Student: Which surface of the target, the Bacillota sporulation protein YqfC, does this nanobody cover?

Target: MRKTKREKLAELFEMPKEVVLDTPKVTIYNNNQLCIENHGGIIEYTDEHISLKTIEKTISINGKNLELRVITDIDVQIEGEISKIEWGN

Starting nanobody: QVKLEESGGGSVQTGGSLRLTCAASGRTSSITATGWFRQAPGKEREFVSGILGNGLGTGYADSVKGRFTISRDNAKNTVDLQMNSLKPEDTAIYYCAATTSSRIRMRPDGFDYWGQGTQVTVSS

Here is the predicted structure of the unmutated complex.
């Protein structure tokens, strides 16, 4: 019901909402934390591997002792010993 | 509170199949992940498979990938583990576990609620 900040920005600038809302964003902090915004769902989750779909490609994270924190329906935080991040189908 | 009850364990021969069911009751809408763990004699409890709350995300230990399938029935509040192509090394007590934490770790220390376990024995 309530519009997100991204949806309000898309309307203000006459941008297609799909482009603004669906573009995945990955933010990496050191080698132990990353945030993924605008993911399309978690496909696989173990303490060594997490994969998520997006509108573009699957994002795969490999590591050790991975922990997933769900922030919103489309945003997550991943913590742990992260060794590899890949984009690919 | 969440209560978990496993069923479906038993004995089968190598190559056989079993289906385990974990029935959840109580505040089941608060569950963010459900997992199956197992413990063989003399070993530590290990992750077998997990499934995220209302999402579709699943995970499997490498030793069971391709042979085991985890699934959820939200109407029945059950999580099943279909175990195919069973091997003697799958012999263990299998535990259902659940967490209500927003921080999900697919390890034994990431789960707060545990069933009593069900024995699976695979003979040669």
């Amino acid at each position: 019901m309530r519009k997100t900040k991204r949806e309000k920005l898309a309307e203000l600038f006459e941008m297609p909402k799909e482009v603004v809302l669906d573009t995945p964003k990955v933010t990496i902090y050191n080698n132990n934390q990353l945030c993924i915004e605008n993911h399309g769902g978690i496909i696989e989750y173990t303490d060594e591997h997490i994969s998520l779909k997006t509108i573009e490609k699957t994002i795969s994270i490999n590591g050790k002792n991975l922990e997933l924190r769900v922030i919103t329906d489309i945003d997550v935080q991943i913590e742990g010993e992260i060794s590899k991040i890949e984009w690919g189908n | 509170q969440v209560k978990l009850e496993e069923s479906g364990g038993g004995s089968v021969q190598t190559g056989g199949s079993l289906r385990l069911t974990c029935a959840a009751s109580g505040r089941t809408s608060s569950i963010t992940a459900t997992g199956w763990f197992r413990q063989a004699p003399g070993k530590e409890r290990e992750f077998v498979s997990g499934i995220l709350g209302n999402g579709l995300g699943t995970g499997y230990a490498d030793s069971v990938k391709g042979r085991f399938t985890i699934s959820r029935d939200n109407a029945k509040n059950t999580v099943d583990l279909q175990m195919n192509s069973l091997k003697p090394e799958d012999t263990a007590i299998y535990y259902c576990a659940a967490t209500t934490s927003s921080r999900i770790r697919m390890r034994p220390d990431g789960f707060d609620y545990w069933g009593q376990g069900t024995q699976v024995t695979v003979s040669s």

Tutor: It covers the strand from Ile43 to Thr46, the strand from Glu67 to Val70, and nearby residues, mainly using its CDR2 and CDR3 loops. Numbering is sequential along each chain, not by an antibody scheme. All structures and binding outcomes here are computed, not measured.

Student: The binder's Gly57, in CDR2, forms a backbone hydrogen bond with the target's Ile42. True or false: Gly57Arg strengthens predicted binding.

Tutor: False; it is predicted to be far weaker, and the complex cannot be modelled reliably. Such close backbone pairing may leave no room for a large side chain. The starting design remains the running best.

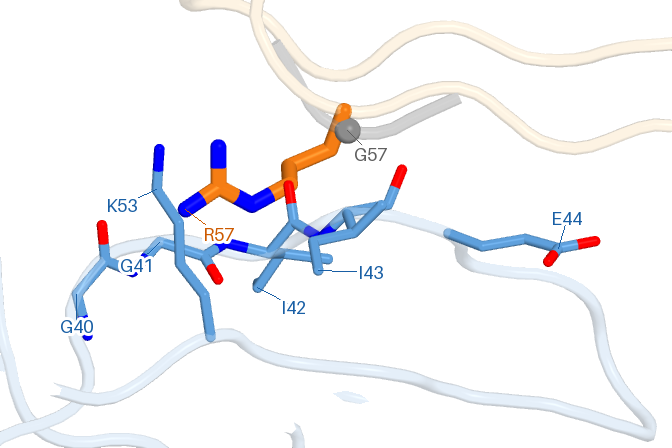
Gly57Arg overlaid on the earlier pose near the target's Gly41 to Glu44, with the old side chain gray, the new one orange and target residues blue. The close-ups each come from a single predicted structure, whose polar contacts are dashed; the text goes by what most predictions agree on, which may be fewer bonds.

Student: In CDR3, Ile104 rests against the target's Tyr45, and its backbone hydrogen-bonds to Tyr45 and Leu68. Does predicted binding survive Ile104Thr intact?

Tutor: Yes, and it improves. Threonine keeps those contacts, and its hydroxyl adds hydrogen bonds to Tyr45 and the Leu68 backbone, which probably explains the gain. Elsewhere, the binder's Arg107 gains a salt bridge with Glu67, while its Phe47 leaves the target's Thr46. This becomes the running best.

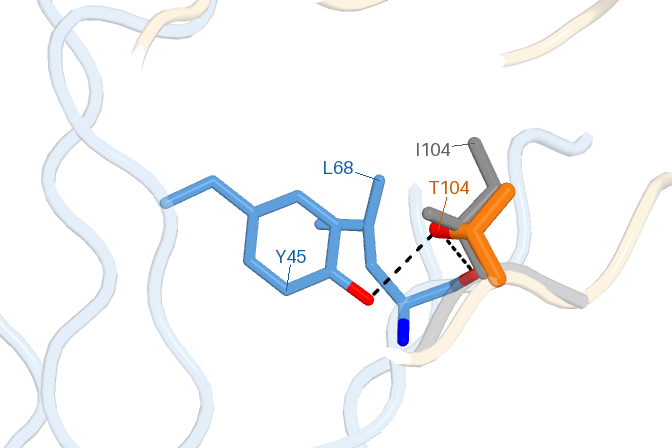
Ile104Thr with the target's Tyr45 and Leu68.

Student: Thr58, in CDR2, pairs backbone to backbone with the target's Ile43 and Tyr45. After Thr58Lys, does predicted binding go down?

Tutor: Yes, it goes down. The Tyr45 bond stays, but the Ile43 bond goes, as does the one between the binder's Ser102 and the target's Val70. The binder's Arg107 gains a salt bridge with Asp47. Flexible lysine may support the loop less well, so threonine stays.

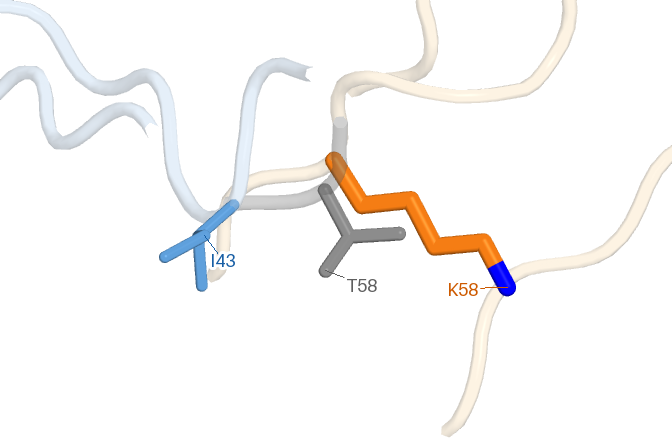
Thr58Lys with the target's Ile43.

Student: True or false: Thr58Asn, replacing that same partner of Ile43 and Tyr45, strengthens predicted binding.

Tutor: False; it gets weaker. Asparagine also retains only the Tyr45 bond. Being small and polar is apparently not enough here, and the change is dropped.

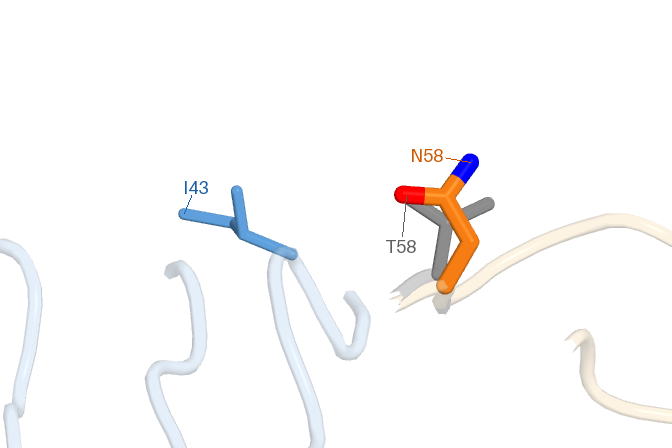
Thr58Asn with the target's Ile43.

Student: Arg105, in CDR3, lies against the target's Glu67 and forms a salt bridge with it. Does predicted binding survive Arg105Tyr intact?

Tutor: No, it weakens greatly, with no trustworthy placement of the binder. A bulky ring may fit poorly beside Glu67, and it cannot form the salt bridge. Arginine stays.

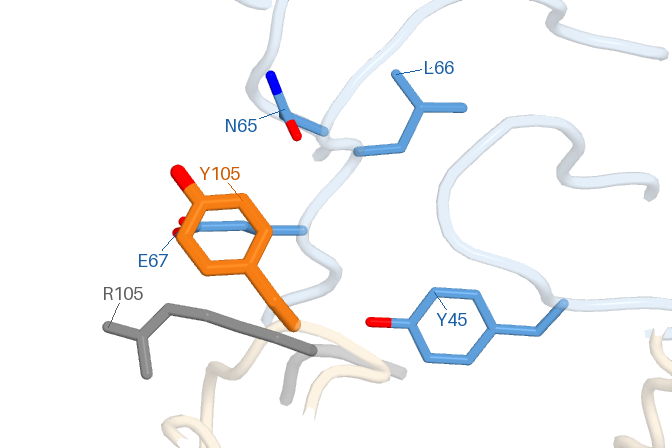
Arg105Tyr overlaid on the earlier pose near the target's Tyr45, Asn65, Leu66 and Glu67.

Student: Thr58 still has its backbone bonds to Ile43 and Tyr45. After Thr58Pro, is binding predicted to drop?

Tutor: No, it goes up instead, and this becomes the running best. Proline has no backbone NH to donate, and only the Tyr45 bond remains; the Ser102 bond to Val70 also goes. The contacts don't explain the gain, but the ring may hold CDR2 in a suitable shape. Losing the Ile43 bond therefore cannot alone account for the lysine and asparagine results.

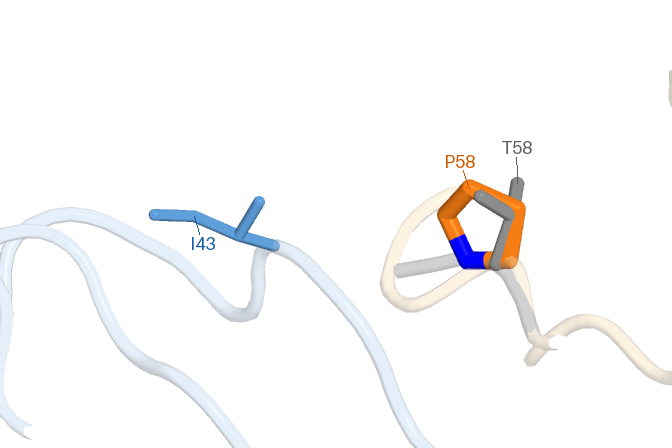
Thr58Pro with the target's Ile43.

Student: Pro58 now holds the backbone bond to the target's Tyr45. True or false: Pro58Ile strengthens predicted binding.

Tutor: False; it gets far weaker. The Tyr45 bond persists and Arg107 gains a salt bridge with Asp47, but neighbouring Gly57 loses its bond to the target's Ile42. That suggests proline contributes loop shape more than hydrophobic bulk. It stays.

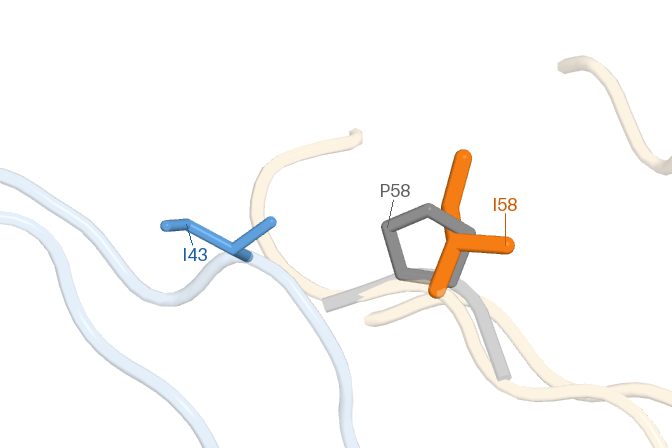
Pro58Ile with the target's Ile43.

Student: Thr104 sits against the target's Tyr45 and hydrogen-bonds to both Tyr45 and Leu68. Does predicted binding survive Thr104Ser intact?

Tutor: No, it weakens. Serine preserves the hydrogen bonds but no longer nestles against Tyr45. Threonine's methyl group seems to matter, so it is kept.

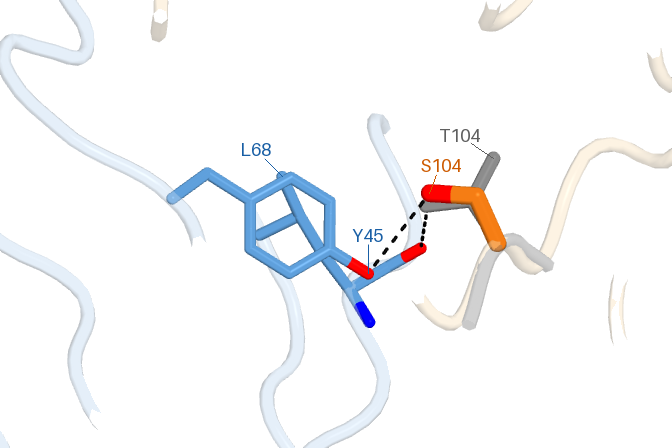
Thr104Ser with the target's Tyr45 and Leu68.

Student: Thr104Ile puts the original residue back beside Tyr45 and Leu68. Does predicted binding go down?

Tutor: Yes, it falls. The packing and the binder's backbone bonds remain, but the hydroxyl's bonds vanish, and a salt bridge gained between the binder's Arg103 and Glu67 doesn't compensate. Threonine stays, apparently because it supplies both a hydroxyl and a nonpolar surface.

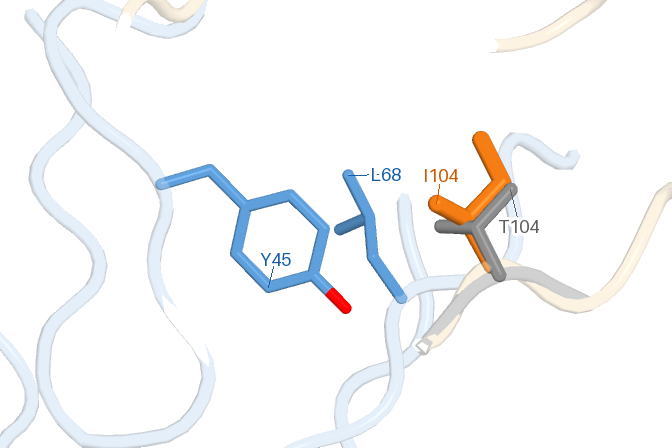
Thr104Ile with the target's Tyr45 and Leu68.

Student: Gly59, in CDR2, only brushes the target's Glu44, Tyr45 and Thr46. True or false: Gly59Pro strengthens predicted binding.

Tutor: False; it is far weaker, and no dependable arrangement of the complex emerges. Proline may crowd the target strand or force an unsuitable backbone shape. Glycine stays.

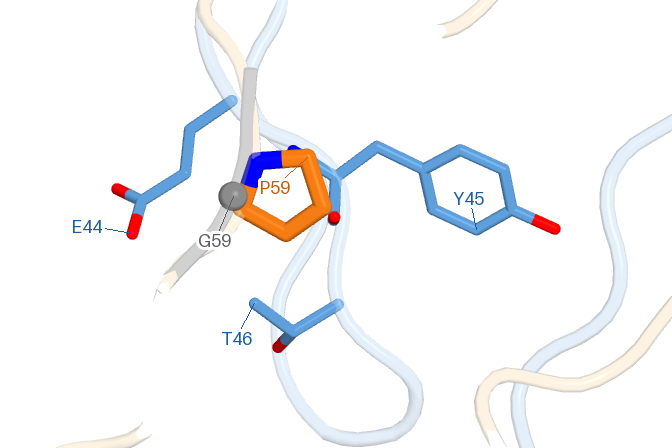
Gly59Pro overlaid on the earlier pose near the target's Glu44, Tyr45 and Thr46.

Student: In the running best, Arg105 leans on the target's Glu67, now without a salt bridge. Does predicted binding survive Arg105Asn intact?

Tutor: No, it weakens sharply in this design, and the binder's position becomes uncertain. That leaves no reliable contacts to explain the drop. Arginine is retained.

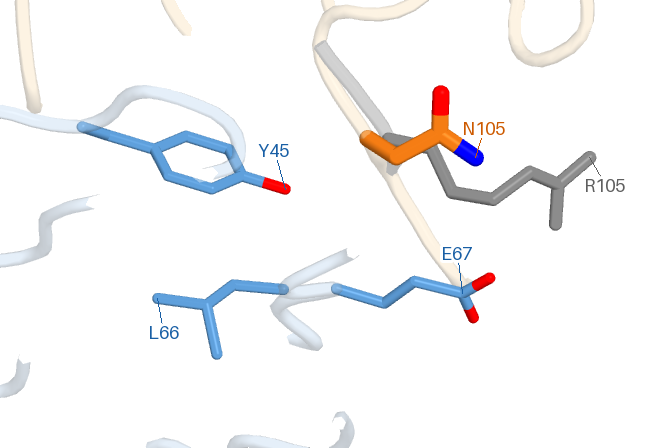
Arg105Asn with the target's Tyr45, Leu66 and Glu67.

Student: Leu56, in CDR2, just grazes the target's Ile42. After Leu56Gln, does predicted binding decline?

Tutor: No, it rises instead. Glutamine settles against Gly41 and Ile42 and hydrogen-bonds to the Ile42 backbone. Its amide can use a polar group in this target loop that leucine cannot, which likely anchors CDR2. This is the new running best.

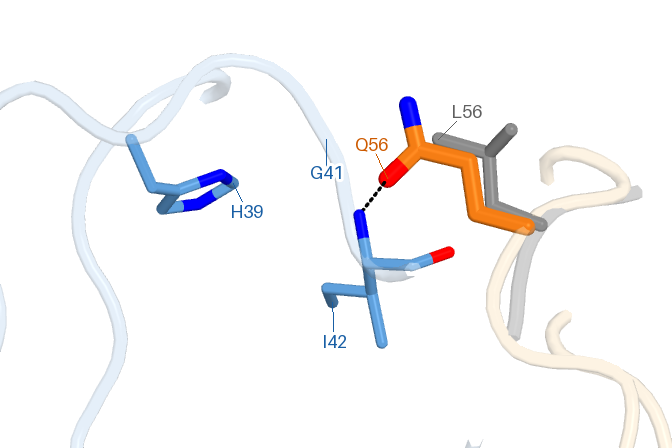
Leu56Gln with the target's His39, Gly41 and Ile42.

Student: Gly59 still lies in light contact with Glu44, Tyr45 and Thr46. True or false: Gly59Asp strengthens predicted binding.

Tutor: False; it gets far weaker, with no convincing model of the complex. Aspartate brings negative charge near the target's Glu44 and Asp47, but uncharged proline also fares badly, so lack of room may be the shared cause. Glycine remains.

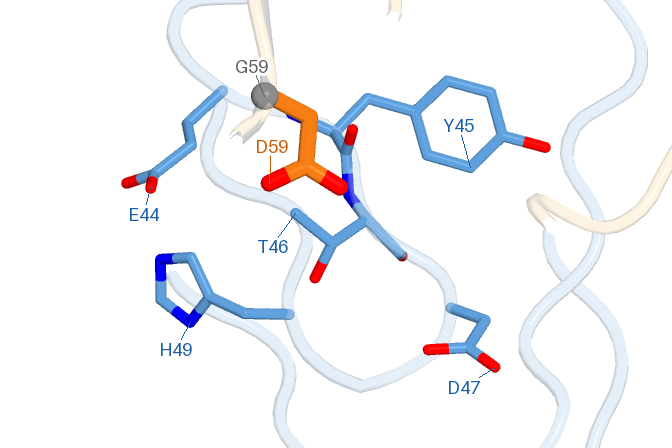
Gly59Asp overlaid on the earlier pose near the target's Glu44 to Asp47 and His49.

Student: Pro58 bonds to the Tyr45 backbone, now with Gln56 nearby. Does predicted binding survive the reversion Pro58Thr intact?

Tutor: No, it weakens greatly. Threonine recovers the Ile43 bond, but Gln56 loses its hold on Gly41 and Ile42, hydrogen bond included. Proline seems to position the residues just before it, and it stays.

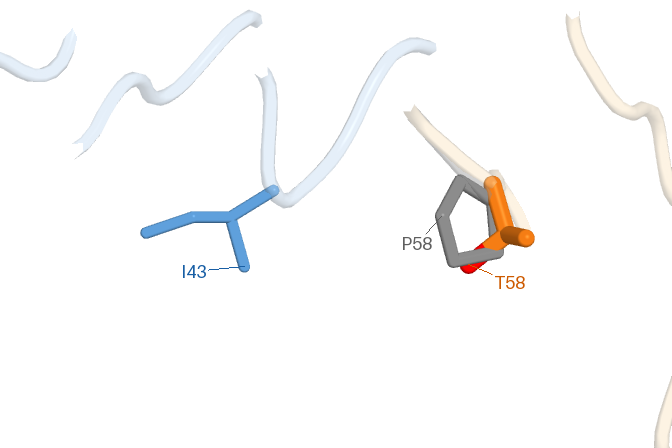
Pro58Thr with the target's Ile43.

Student: Arg105 continues to lie along the target's Glu67. After Arg105Lys, does predicted binding go down?

Tutor: No, it stays about level. Lysine, also long and positive, makes the same contact, so arginine's particular head group seems dispensable. The running best keeps arginine.

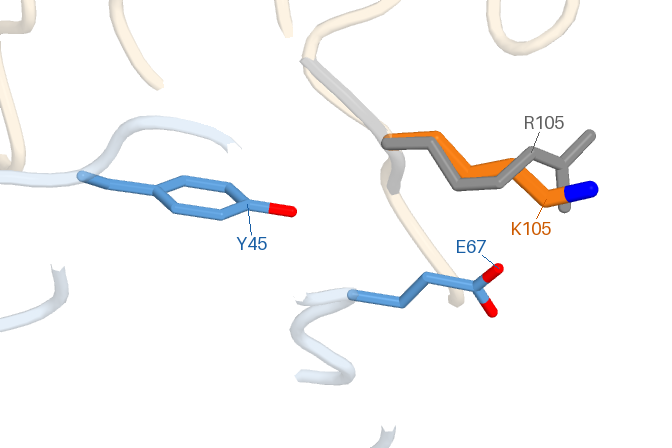
Arg105Lys with the target's Tyr45 and Glu67.

Student: True or false: Arg105Asn, at that Glu67 contact but now with Gln56 present, strengthens predicted binding.

Tutor: False; it is essentially unchanged, and arginine stays. Asparagine touches Glu67, its backbone bonds to Tyr45, and Arg107 gains a salt bridge with Asp47. Meanwhile Pro58 loses its Tyr45 bond and Arg103 no longer rests on Glu67. This change was very costly earlier, so perhaps the Gln56 anchor makes the interface more forgiving. Positive charge is evidently not always required here.

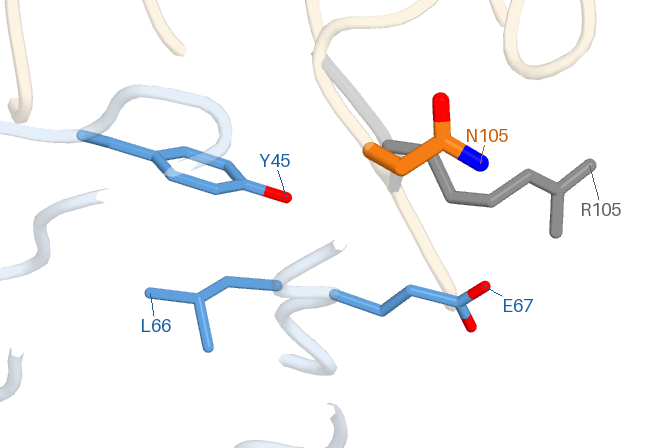
Arg105Asn in the Gln56 design, with the target's Tyr45, Leu66 and Glu67.

Student: Does predicted binding survive Arg105Glu intact, again replacing the arginine against the target's Glu67?

Tutor: No, it becomes far weaker, and the binder cannot be placed with any certainty. Repulsion from Glu67 is the likely reason, since positive lysine and neutral asparagine are both tolerated in this design. The change is dropped.

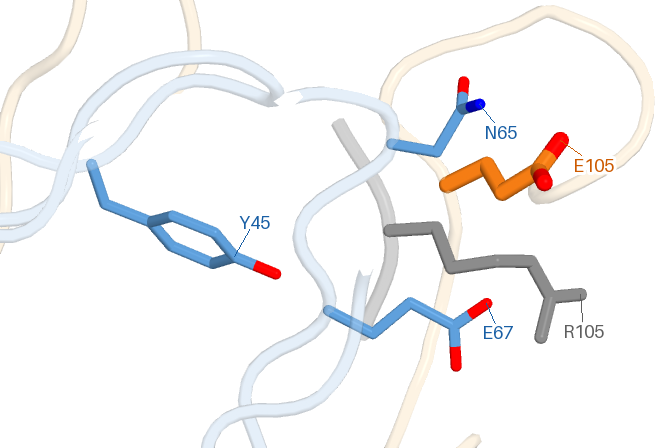
Arg105Glu overlaid on the earlier pose near the target's Tyr45, Asn65 and Glu67.

Student: Which design comes out best overall?

Tutor: The one carrying Leu56Gln/Thr58Pro/Ile104Thr. It is predicted to bind far better than the starting design, and its interface is modelled with confidence.

Final nanobody: QVKLEESGGGSVQTGGSLRLTCAASGRTSSITATGWFRQAPGKEREFVSGILGNGQGPGYADSVKGRFTISRDNAKNTVDLQMNSLKPEDTAIYYCAATTSSRTRMRPDGFDYWGQGTQVTVSS

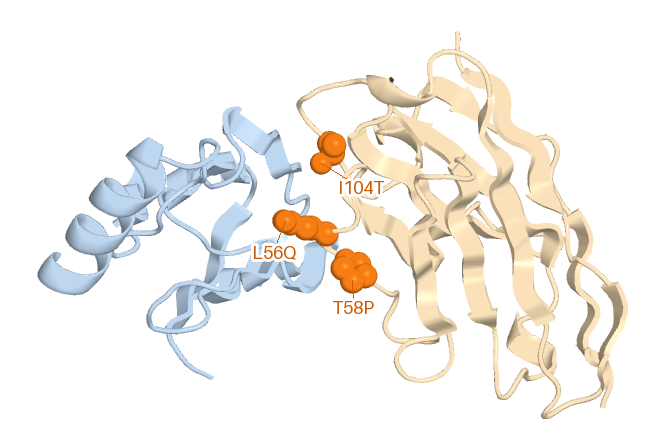
The whole final complex, with the target pale blue, the binder pale orange and side chains that differ from the start as orange spheres.

Student: What does this target want from a binder?

Tutor: The predictions favor a binder that holds the target's Tyr45 with both loops and satisfies exposed backbone at Ile42 and Leu68. In CDR2, they favor an amide at 56 to reach the Ile42 backbone, glycine at 57 and 59, and proline at 58, apparently to set the loop's shape. In CDR3, they favor threonine at 104, which combines hydrogen bonding with packing against Tyr45. Arginine or lysine suits 105, while asparagine is tolerated only in the design with Gln56.

Several binder residues contribute contacts but go untested. Leu52 and Met106 give nonpolar cover to Tyr45, and Lys65, Arg103 and Arg107 form salt bridges with the target's Glu44, Glu79 and Glu67, respectively.

The predictions argue against adding bulk at the glycines, putting an aromatic ring or negative charge at 105, giving up either the hydroxyl or the methyl at 104, and trading the proline at 58 merely to regain a backbone hydrogen bond.